The problem at this site is how to cover a greasy patch while accommodating the acidic side chains crowded around it. The target is a Phage-Barnase-EndoU-ColicinE5/D-RelE like nuclease 3 domain-containing protein from Campylobacterales, possibly just one domain of it, and the binder is a 69-residue minibinder with three helices. All structures and binding outcomes here are predictions from modeled interfaces, not measurements.

Target sequence: MVNVQVNVYYRIGSQLNNGASMEELTKEEICIFVEKSITDRQYNDELLFLLPSKTIQRVKETLYFDLNSYQGVISSHSVRHVKKRHPDDLLYICEILEIIQKFSKVQKSITKDQKTGATLVSLEFYKKYDNETVKLVKLKVHREKRLELKTIFIKD

Starting binder: DDDDDDDETAAEILAKVLRHFIRKARRVVERANGGKRLSFAEFLRRLIRRYPHRARLLGYFLGRLARRQ

This is the structural model for those sequences.
Amino acid sequence: MVNVQVNVYYRIGSQLNNGASMEELTKEEICIFVEKSITDRQYNDELLFLLPSKTIQRVKETLYFDLNSYQGVISSHSVRHVKKRHPDDLLYICEILEIIQKFSKVQKSITKDQKTGATLVSLEFYKKYDNETVKLVKLKVHREKRLELKTIFIKD
Amino acid sequence: DDDDDDDETAAEILAKVLRHFIRKARRVVERANGGKRLSFAEFLRRLIRRYPHRARLLGYFLGRLARRQ
């Protein structure tokens, strides 16, 4: 039965395996990661999680990208980039899981890496909150099977 | 050396986020009100009504900070 979506997001545990487990990723855990990333520049870590099945389904239906083996990534570096470029909208990082499941629009963006010339594919998710539209940009890294936070901000 | 300017507490960062948002939001709310200046109380009521989700996010973070003290 797939009509009842289990609204559970699994954080990928440490590969050291001494405490590794599939844990439900919560909004609180993302917010804690954001706080650590912006208050300590020496904090260099990544939050890795399984993509929600709804995200995989809707992106495949809309953009024909198969994200089945991909993991979501929020890096402390990307959080600090958002703080620097879009400080007013920083707290919307906490809503990433809702945004990638409940977006009103998703589209592809293709750019070129200035240093390497490599093609960069990004997914742009849009979700309305009240009188604001959040734009979330995630970098699709095919070789490593990662969907990484690139930036997030309010689009007026 | 210049990177040392980024060592801020969570409270300082949230205060900056709040200040930036309020400044931006005041312009938007007053423009929607025909450009008329609003008292602080009237502004806050309209701010919360217009941006209930942002108000909840800010409340969530402020609550986290209060619980850690």
């Amino acid at each position: 039965m797939v009509n009842v979506q289990v609204n559970v997001y699994y954080r990928i545990g440490s590969q050291l395996n001494n405490g590794a487990s599939m844990e439900e990723l919560t909004k609180e855990e993302i917010c804690i990661f954001v706080e650590k990333s912006i208050t300590d520049r020496q904090y260099n870590d990544e939050l890795l999680f399984l993509l929600p099945s709804k995200t995989i389904q809707r992106v495949k239906e809309t953009l024909y990208f198969d994200l089945n083996s991909y993991q979501g990534v929020i890096s402390s570096h990307s959080v600090r980039h958002v703080k620097k470029r879009h400080p007013d909208d920083l707290l919307y990082i906490c809503e990433i899981l809702e945004i990638i499941q409940k977006f009103s629009k998703v589209q592809k963006s293709i750019t070129k890496d200035q240093k390497t010339g490599a093609t960069l594919v990004s997914l742009e998710f849009y979700k309305k909150y009240d009188n604001e539209t959040v734009k979330l940009v995630k970098l699709k890294v095919h070789r490593e099977k990662r969907l990484e936070l690139k930036t997030i901000f309010i689009k007026d | 050396d210049d990177d040392d300017d980024d060592d801020e507490t969570a409270a300082e960062i949230l205060a900056k986020v709040l200040r930036h948002f309020i400044r931006k939001a005041r312009r938007v709310v007053e423009r929607a009100n025909g450009g008329k200046r609003l008292s602080f109380a009237e502004f806050l009521r309209r701010l919360i009504r217009r941006y209930p989700h942002r108000a909840r996010l800010l409340g969530y973070f402020l609550g986290r900070l209060a619980r850690r003290q």

Every swap is made in the binder, on the best version so far, called the working design.

## Step 1: Val17 to Asn

Val17, on helix 1, grazes the target's Pro87, Asp88 and Leu91. The Asn variant is predicted to bind less tightly and is dropped. It has no reliable pose, but a polar amide probably sits poorly beside that leucine.

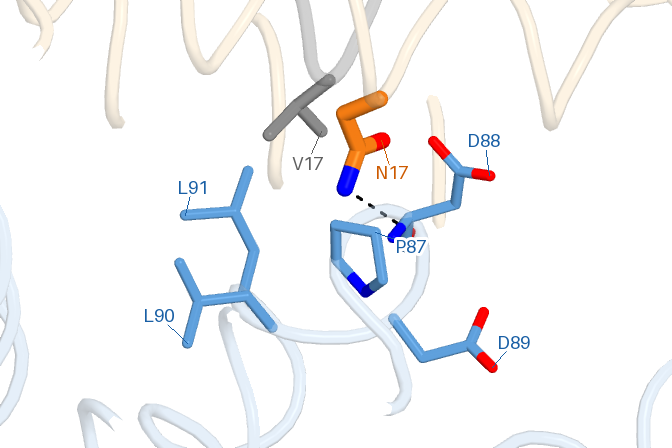
Val17 to Asn near target Pro87, Asp88 and Leu91, with the old side chain gray, the new one orange and target residues blue. Dashes in these pictures mark polar contacts in a single prediction; the discussion ignores those that don't recur across predictions.

## Step 2: Arg54 to Met

Arg54, on helix 3, forms salt bridges with target Asp89 and Glu132 and hydrogen-bonds to the Asp88 backbone. The sequence containing Met binds far more tightly in the model and becomes the working design.

Met54 makes a backbone hydrogen bond to target Asp130, and the pose shifts. Helix 1 gains packing on target Thr39, Leu90 and Leu91, while the binder's acidic tail releases Arg41 and Lys83. Arginine may have held the binder in a poorer position despite its salt bridges.

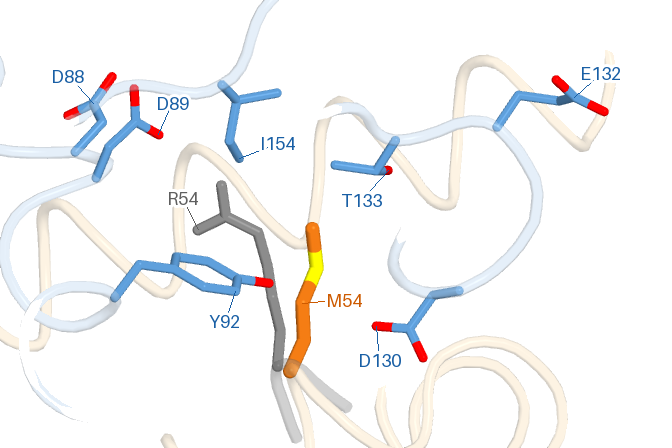
Arg54 to Met, with target Asp89, Tyr92, Asp130 and Glu132.

## Step 3: Pro52 to Lys

Pro52, at the start of helix 3, only brushes target Asp130. With Lys, predicted binding strength shrinks sharply, so proline stays. No convincing pose emerges. So light a contact hardly explains this; proline's rigidity may set up the turn into the helix.

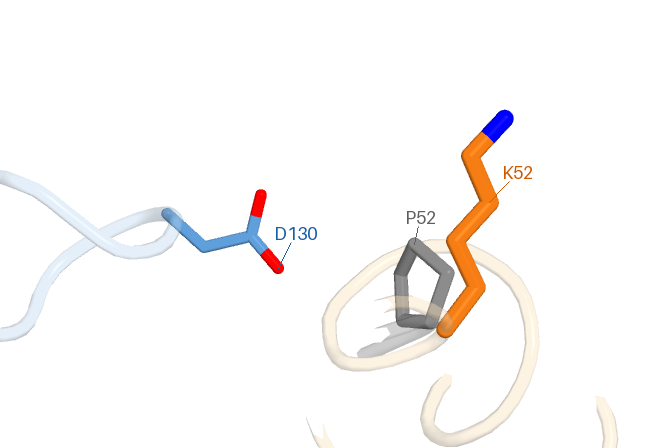
Pro52 to Lys beside target Asp130.

## Step 4: Positions 20, 24, 56 and 60

The swaps are His20 to Ala, Lys24 to Arg, Arg56 to Tyr and Tyr60 to Phe. On the target, His20 touches Pro87 and hydrogen-bonds to Asp88, Lys24 pairs with Asp89, and Tyr60 rests on Glu28 and Cys31. Arg56 has no steady partner. Together the swaps favor predicted binding, and all are kept.

Ala20 and Phe60 preserve the packing, Arg24 reaches both target Asp89 and Asp156, and Tyr56 lies against target Lys27. Arginine's broad charged group may suit the paired acids, though no swap is isolated.

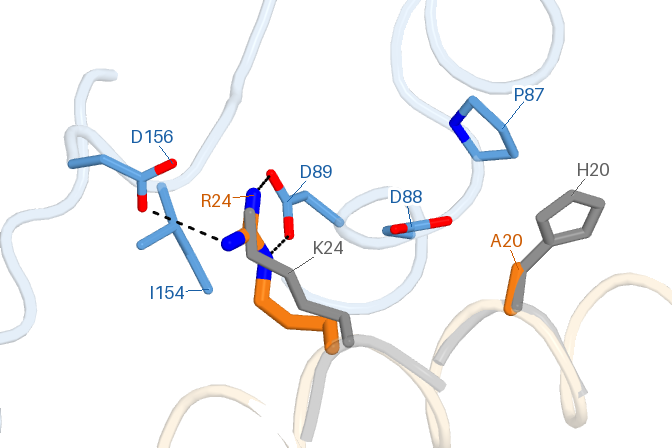
Lys24 to Arg and His20 to Ala, with target Pro87, Asp88, Asp89 and Asp156.

## Step 5: Positions 18, 28 and 54

Here Leu18 goes to Ile, Val28 to Met and Met54 to Ser. Leu18 skims target Leu91, Val28 skims Thr133, and Met54 by now packs on Tyr92. This variant is expected to bind more tightly and becomes the working design.

Ser54 hydrogen-bonds to target Tyr92 and Tyr129, Met28 packs on Tyr129, and Ile18 has no lasting contact. A small hydroxyl and a flexible hydrophobe plausibly complement these tyrosines, but the credit belongs to the set.

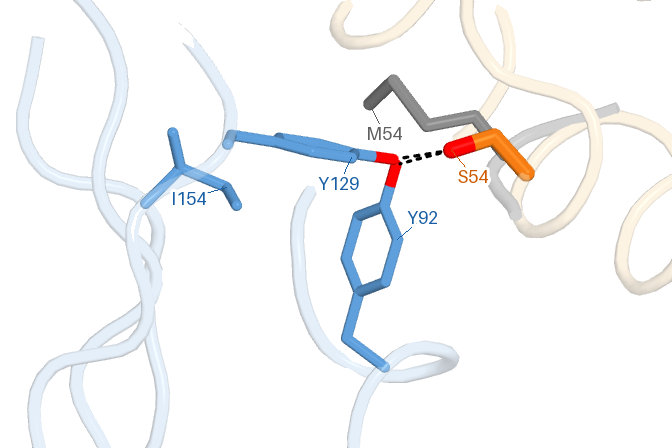
Met54 to Ser, with target Tyr92, Tyr129 and Ile154.

## Step 6: Positions 31, 54, 60 and 64

The swaps are Arg31 to Thr, Ser54 to Tyr, Phe60 to Met and Arg64 to Ile. On the target, Arg31 engages Glu132, Thr133 and Asp156, Ser54 bonds to both tyrosines, Phe60 covers Glu28 and Cys31, and Arg64 pairs with Glu35. The resulting sequence binds far more loosely in the model and is discarded.

Thr31 loses its partners, Met60 still packs, and Ile64 meets target Glu35 without balancing its charge. Tyr54 presses on target Leu91 and Tyr92, the pose shifts, and binder Ile13 and Val17 lose hydrophobic contacts. Crowding and lost charge pairing could both contribute.

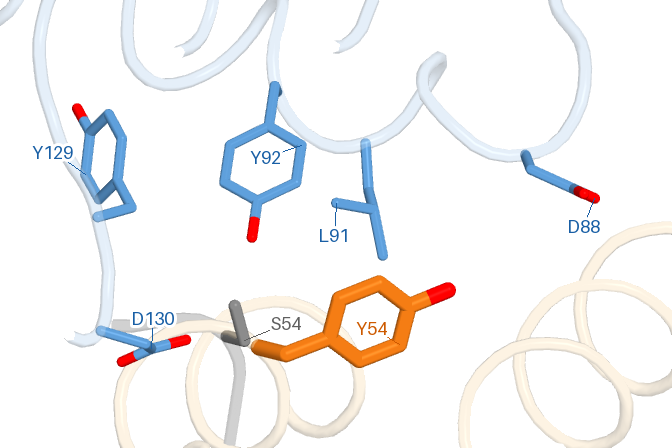
Ser54 to Tyr, with target Leu91, Tyr92, Tyr129 and Asp130.

## Step 7: Positions 23, 28 and 53

Arg23 goes to Ala, Met28 to Ile and His53 to Arg. Arg23 pairs with target Asp88, Met28 rests on Tyr129, and His53 grazes Lys27 and Glu95. Predicted binding strength holds about steady, so the working design stands.

Ala23 gives up its salt bridge, Arg53 gains one with target Glu98, and Ile28 packs on target Thr133. These changes may cancel, or each may matter little.

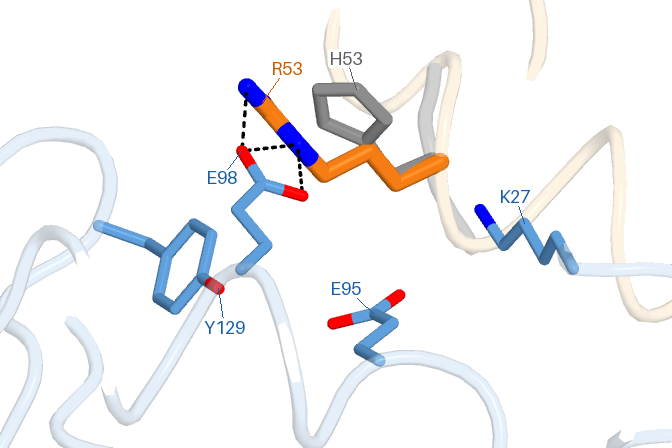
His53 to Arg, with target Glu95, Glu98 and Tyr129.

## Step 8: Glu8 to Leu

Glu8, in the tail before helix 1, has no steady target contact. The swap is computed to be binding-neutral and is not kept. Leu8 finds no partner either. Binder Asp5 and Asp6 pick up salt bridges to target Lys83 and Arg41, apparently to little net effect.

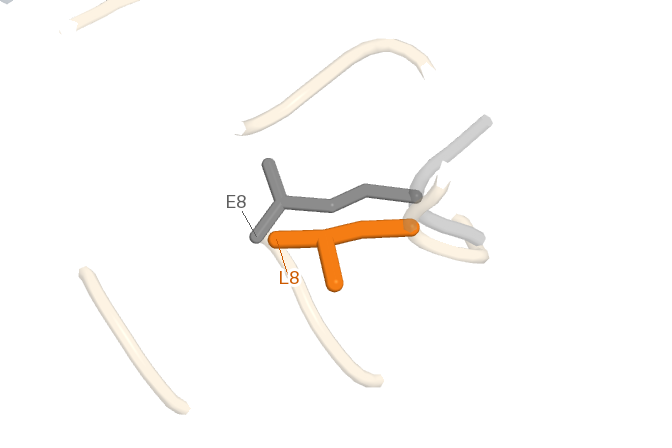
Glu8 to Leu, with no target residue close enough to draw.

## Step 9: His53 to Gln

His53 sits lightly against target Lys27 and Glu95. The Gln variant is predicted to bind about as tightly, and histidine stays. Gln53 hydrogen-bonds to target Glu98, but water probably competes well for a polar contact at the rim.

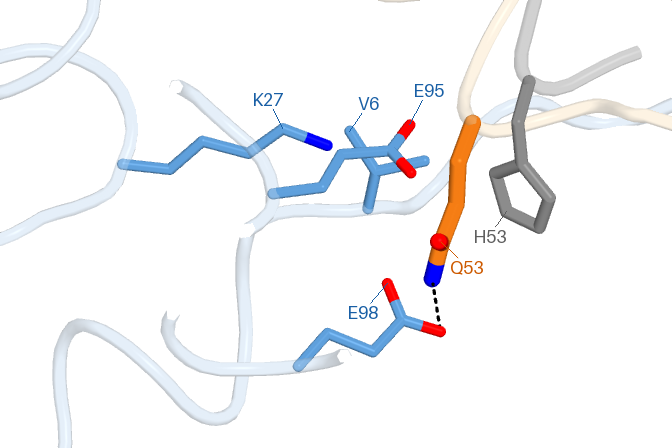
His53 to Gln near target Lys27, Glu95 and Glu98.

## Step 10: Positions 21, 24, 28 and 68

The swaps are Phe21 to Trp, Arg24 to His, Met28 to Val and Arg68 to Tyr. On the target, Phe21 covers Leu91 and Tyr92, Arg24 pairs with Asp89 and Asp156, Met28 touches Tyr129, and Arg68 pairs with Glu35. This sequence binds more loosely in the model and is set aside.

Trp21 and Val28 keep the same partners. His24 and Tyr68 trade salt bridges for hydrogen bonds, to target Tyr92 and Glu35 respectively. Less positive charge against an acidic surface is a plausible cause, though the bulkier Trp could also contribute.

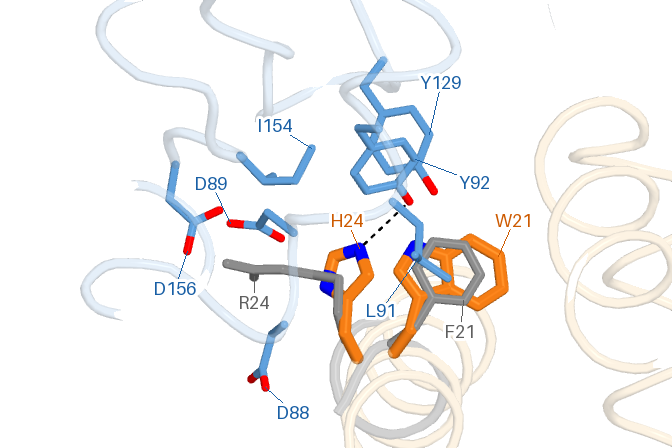
Arg24 to His and Phe21 to Trp, with target Asp89, Leu91, Tyr92 and Asp156.

## Step 11: Phe61 to Glu

Phe61, on helix 3, packs on target Cys31, Leu91 and Cys94. With Glu, predicted binding strength falls steeply, and Phe is retained. The model finds no dependable pose. The swap likely strips cover from a hydrophobic patch and puts a negative charge near target Glu35.

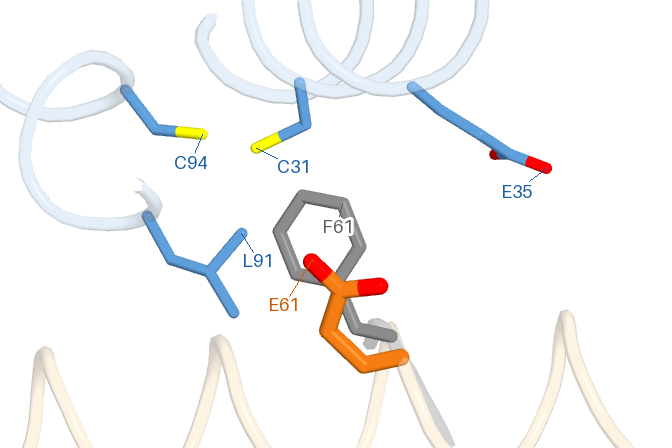
Phe61 to Glu, laid onto the earlier design's pose, with target Cys31, Glu35, Leu91 and Cys94.

## Step 12: Positions 24, 56 and 63

Arg24 goes to Lys, Tyr56 to Glu and Gly63 to Met. Arg24 pairs with target Asp89 and Asp156, Tyr56 contacts Lys27 and Glu28, and Gly63 has no steady partner. The set leaves predicted binding about level and is not adopted.

Lys24 pairs with target Asp88 and Asp89, Glu56 pairs with Lys27, and Met63 stays clear of the target. Either positive side chain seems workable at 24.

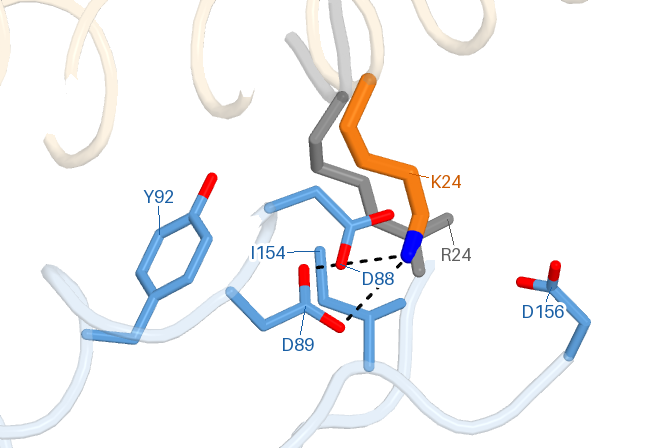
Arg24 to Lys, with target Asp88, Asp89 and Asp156.

## Step 13: Positions 13, 28, 31 and 64

The swaps are Ile13 to Tyr, Met28 to Tyr, Arg31 to Leu and Arg64 to Ile. Ile13 packs on target Ile38 and Thr39, and Met28 on Tyr129. Arg31 pairs with target Glu132 and Asp156, and Arg64 with Glu35. This variant is expected to bind far less tightly and is dropped.

There is no trustworthy pose to inspect. Added bulk and lost charge are both suspects, and Arg64 to Ile also featured in the large loss at step 6.

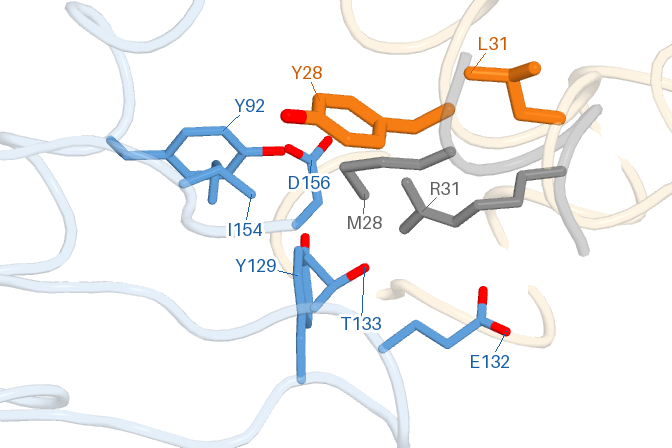
Arg31 to Leu and Met28 to Tyr, laid onto the earlier design's pose, with target Tyr129, Glu132 and Asp156.

## Step 14: Val17 to Thr

Val17 now packs on target Ile38, Leu90 and Leu91. The sequence containing Thr binds about equally well in the model, so valine stays. Thr17 keeps the Ile38 and Leu91 contacts. Unlike Asn, tried in the starting design, it shares valine's branched shape and has a methyl group, which may explain the tolerance.

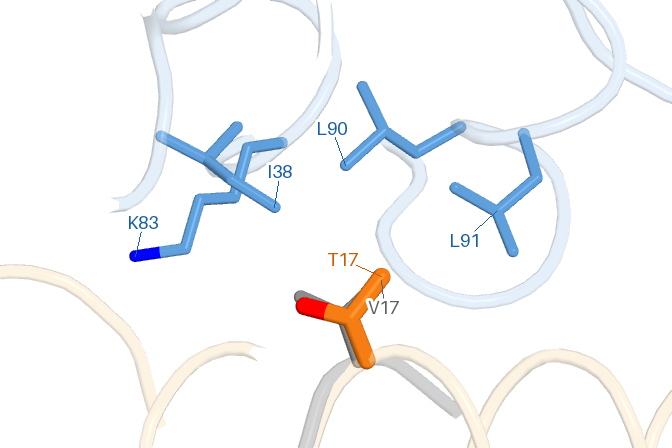
Val17 to Thr, with target Ile38, Leu90 and Leu91.

## Step 15: Arg31 to Asn

Arg31 forms salt bridges with target Glu132 and Asp156 and a hydrogen bond with Thr133. With Asn, predicted binding strength is about unchanged, and the working design stands. Asn31 makes no steady contact, so those bonds seem dispensable. Losing them is unlikely to explain steps 6 and 13 by itself.

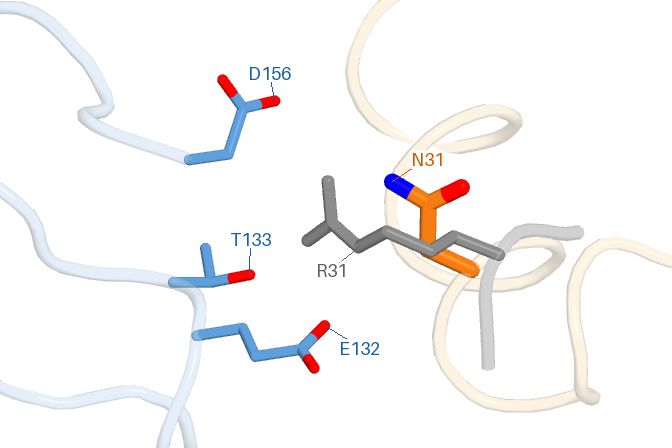
Arg31 to Asn, with target Glu132, Thr133 and Asp156.

## Step 16: Positions 13, 14 and 28

Ile13 goes to Val, Leu14 to Tyr and Met28 to Trp. Ile13 rests on target Ile38 and Thr39, Leu14 on Glu35, and Met28 on Tyr129. The combination strongly disfavors predicted binding and is discarded.

Val13 loses target Thr39, Tyr14 hydrogen-bonds to Glu35, and Trp28 spreads over Tyr92, Tyr129, Thr133 and Ile154. These contacts do not explain the loss, though the large rings may strain the seating of helix 1.

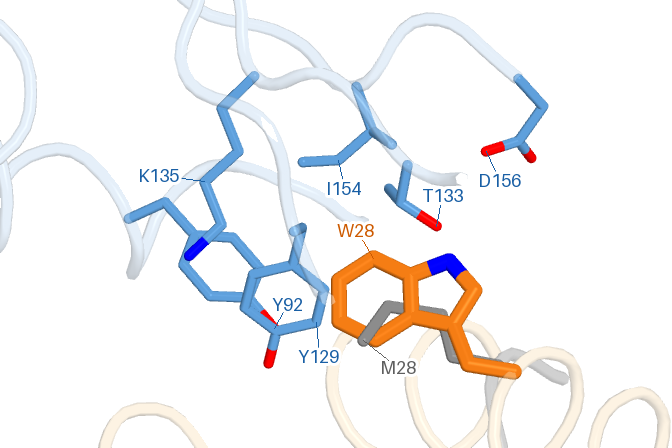
Met28 to Trp, with target Tyr92, Tyr129, Thr133 and Ile154.

## What this target wants

The best design carries the swaps from steps 2, 4 and 5. It has a confidently modeled interface and is predicted to bind far more tightly than the start.

Final binder: DDDDDDDETAAEILAKVIRAFIRRARRMVERANGGKRLSFAEFLRRLIRRYPHSAYLLGFFLGRLARRQ

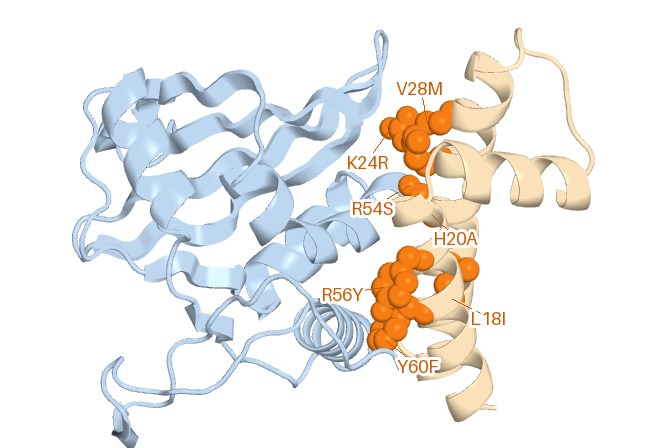
The final complex, with the target pale blue, the binder pale orange and side chains that differ from the start as orange spheres.

The predictions favor a hydrophobic center. Binder Phe61 covers target Cys31, Leu91 and Cys94, flanked by Phe21, Leu57 and Phe60, while Ile13 and a valine-shaped residue at 17 meet target Ile38. Binder position 54 does best in a design with a small serine bonding to target Tyr92 and Tyr129, and Pro52 is worth preserving.

Around that center, the models lean toward positive side chains at 24, facing target Asp89, and at 64 and 68, facing Glu35, although that evidence comes from combined swaps. Binder positions 8, 31 and 53 tolerate the changes tried.

The predictions argue against Glu at 61, Asn at 17, Lys at 52 and Arg at 54. Less certainly, they also discourage large aromatics at 13, 14, 28 and 54.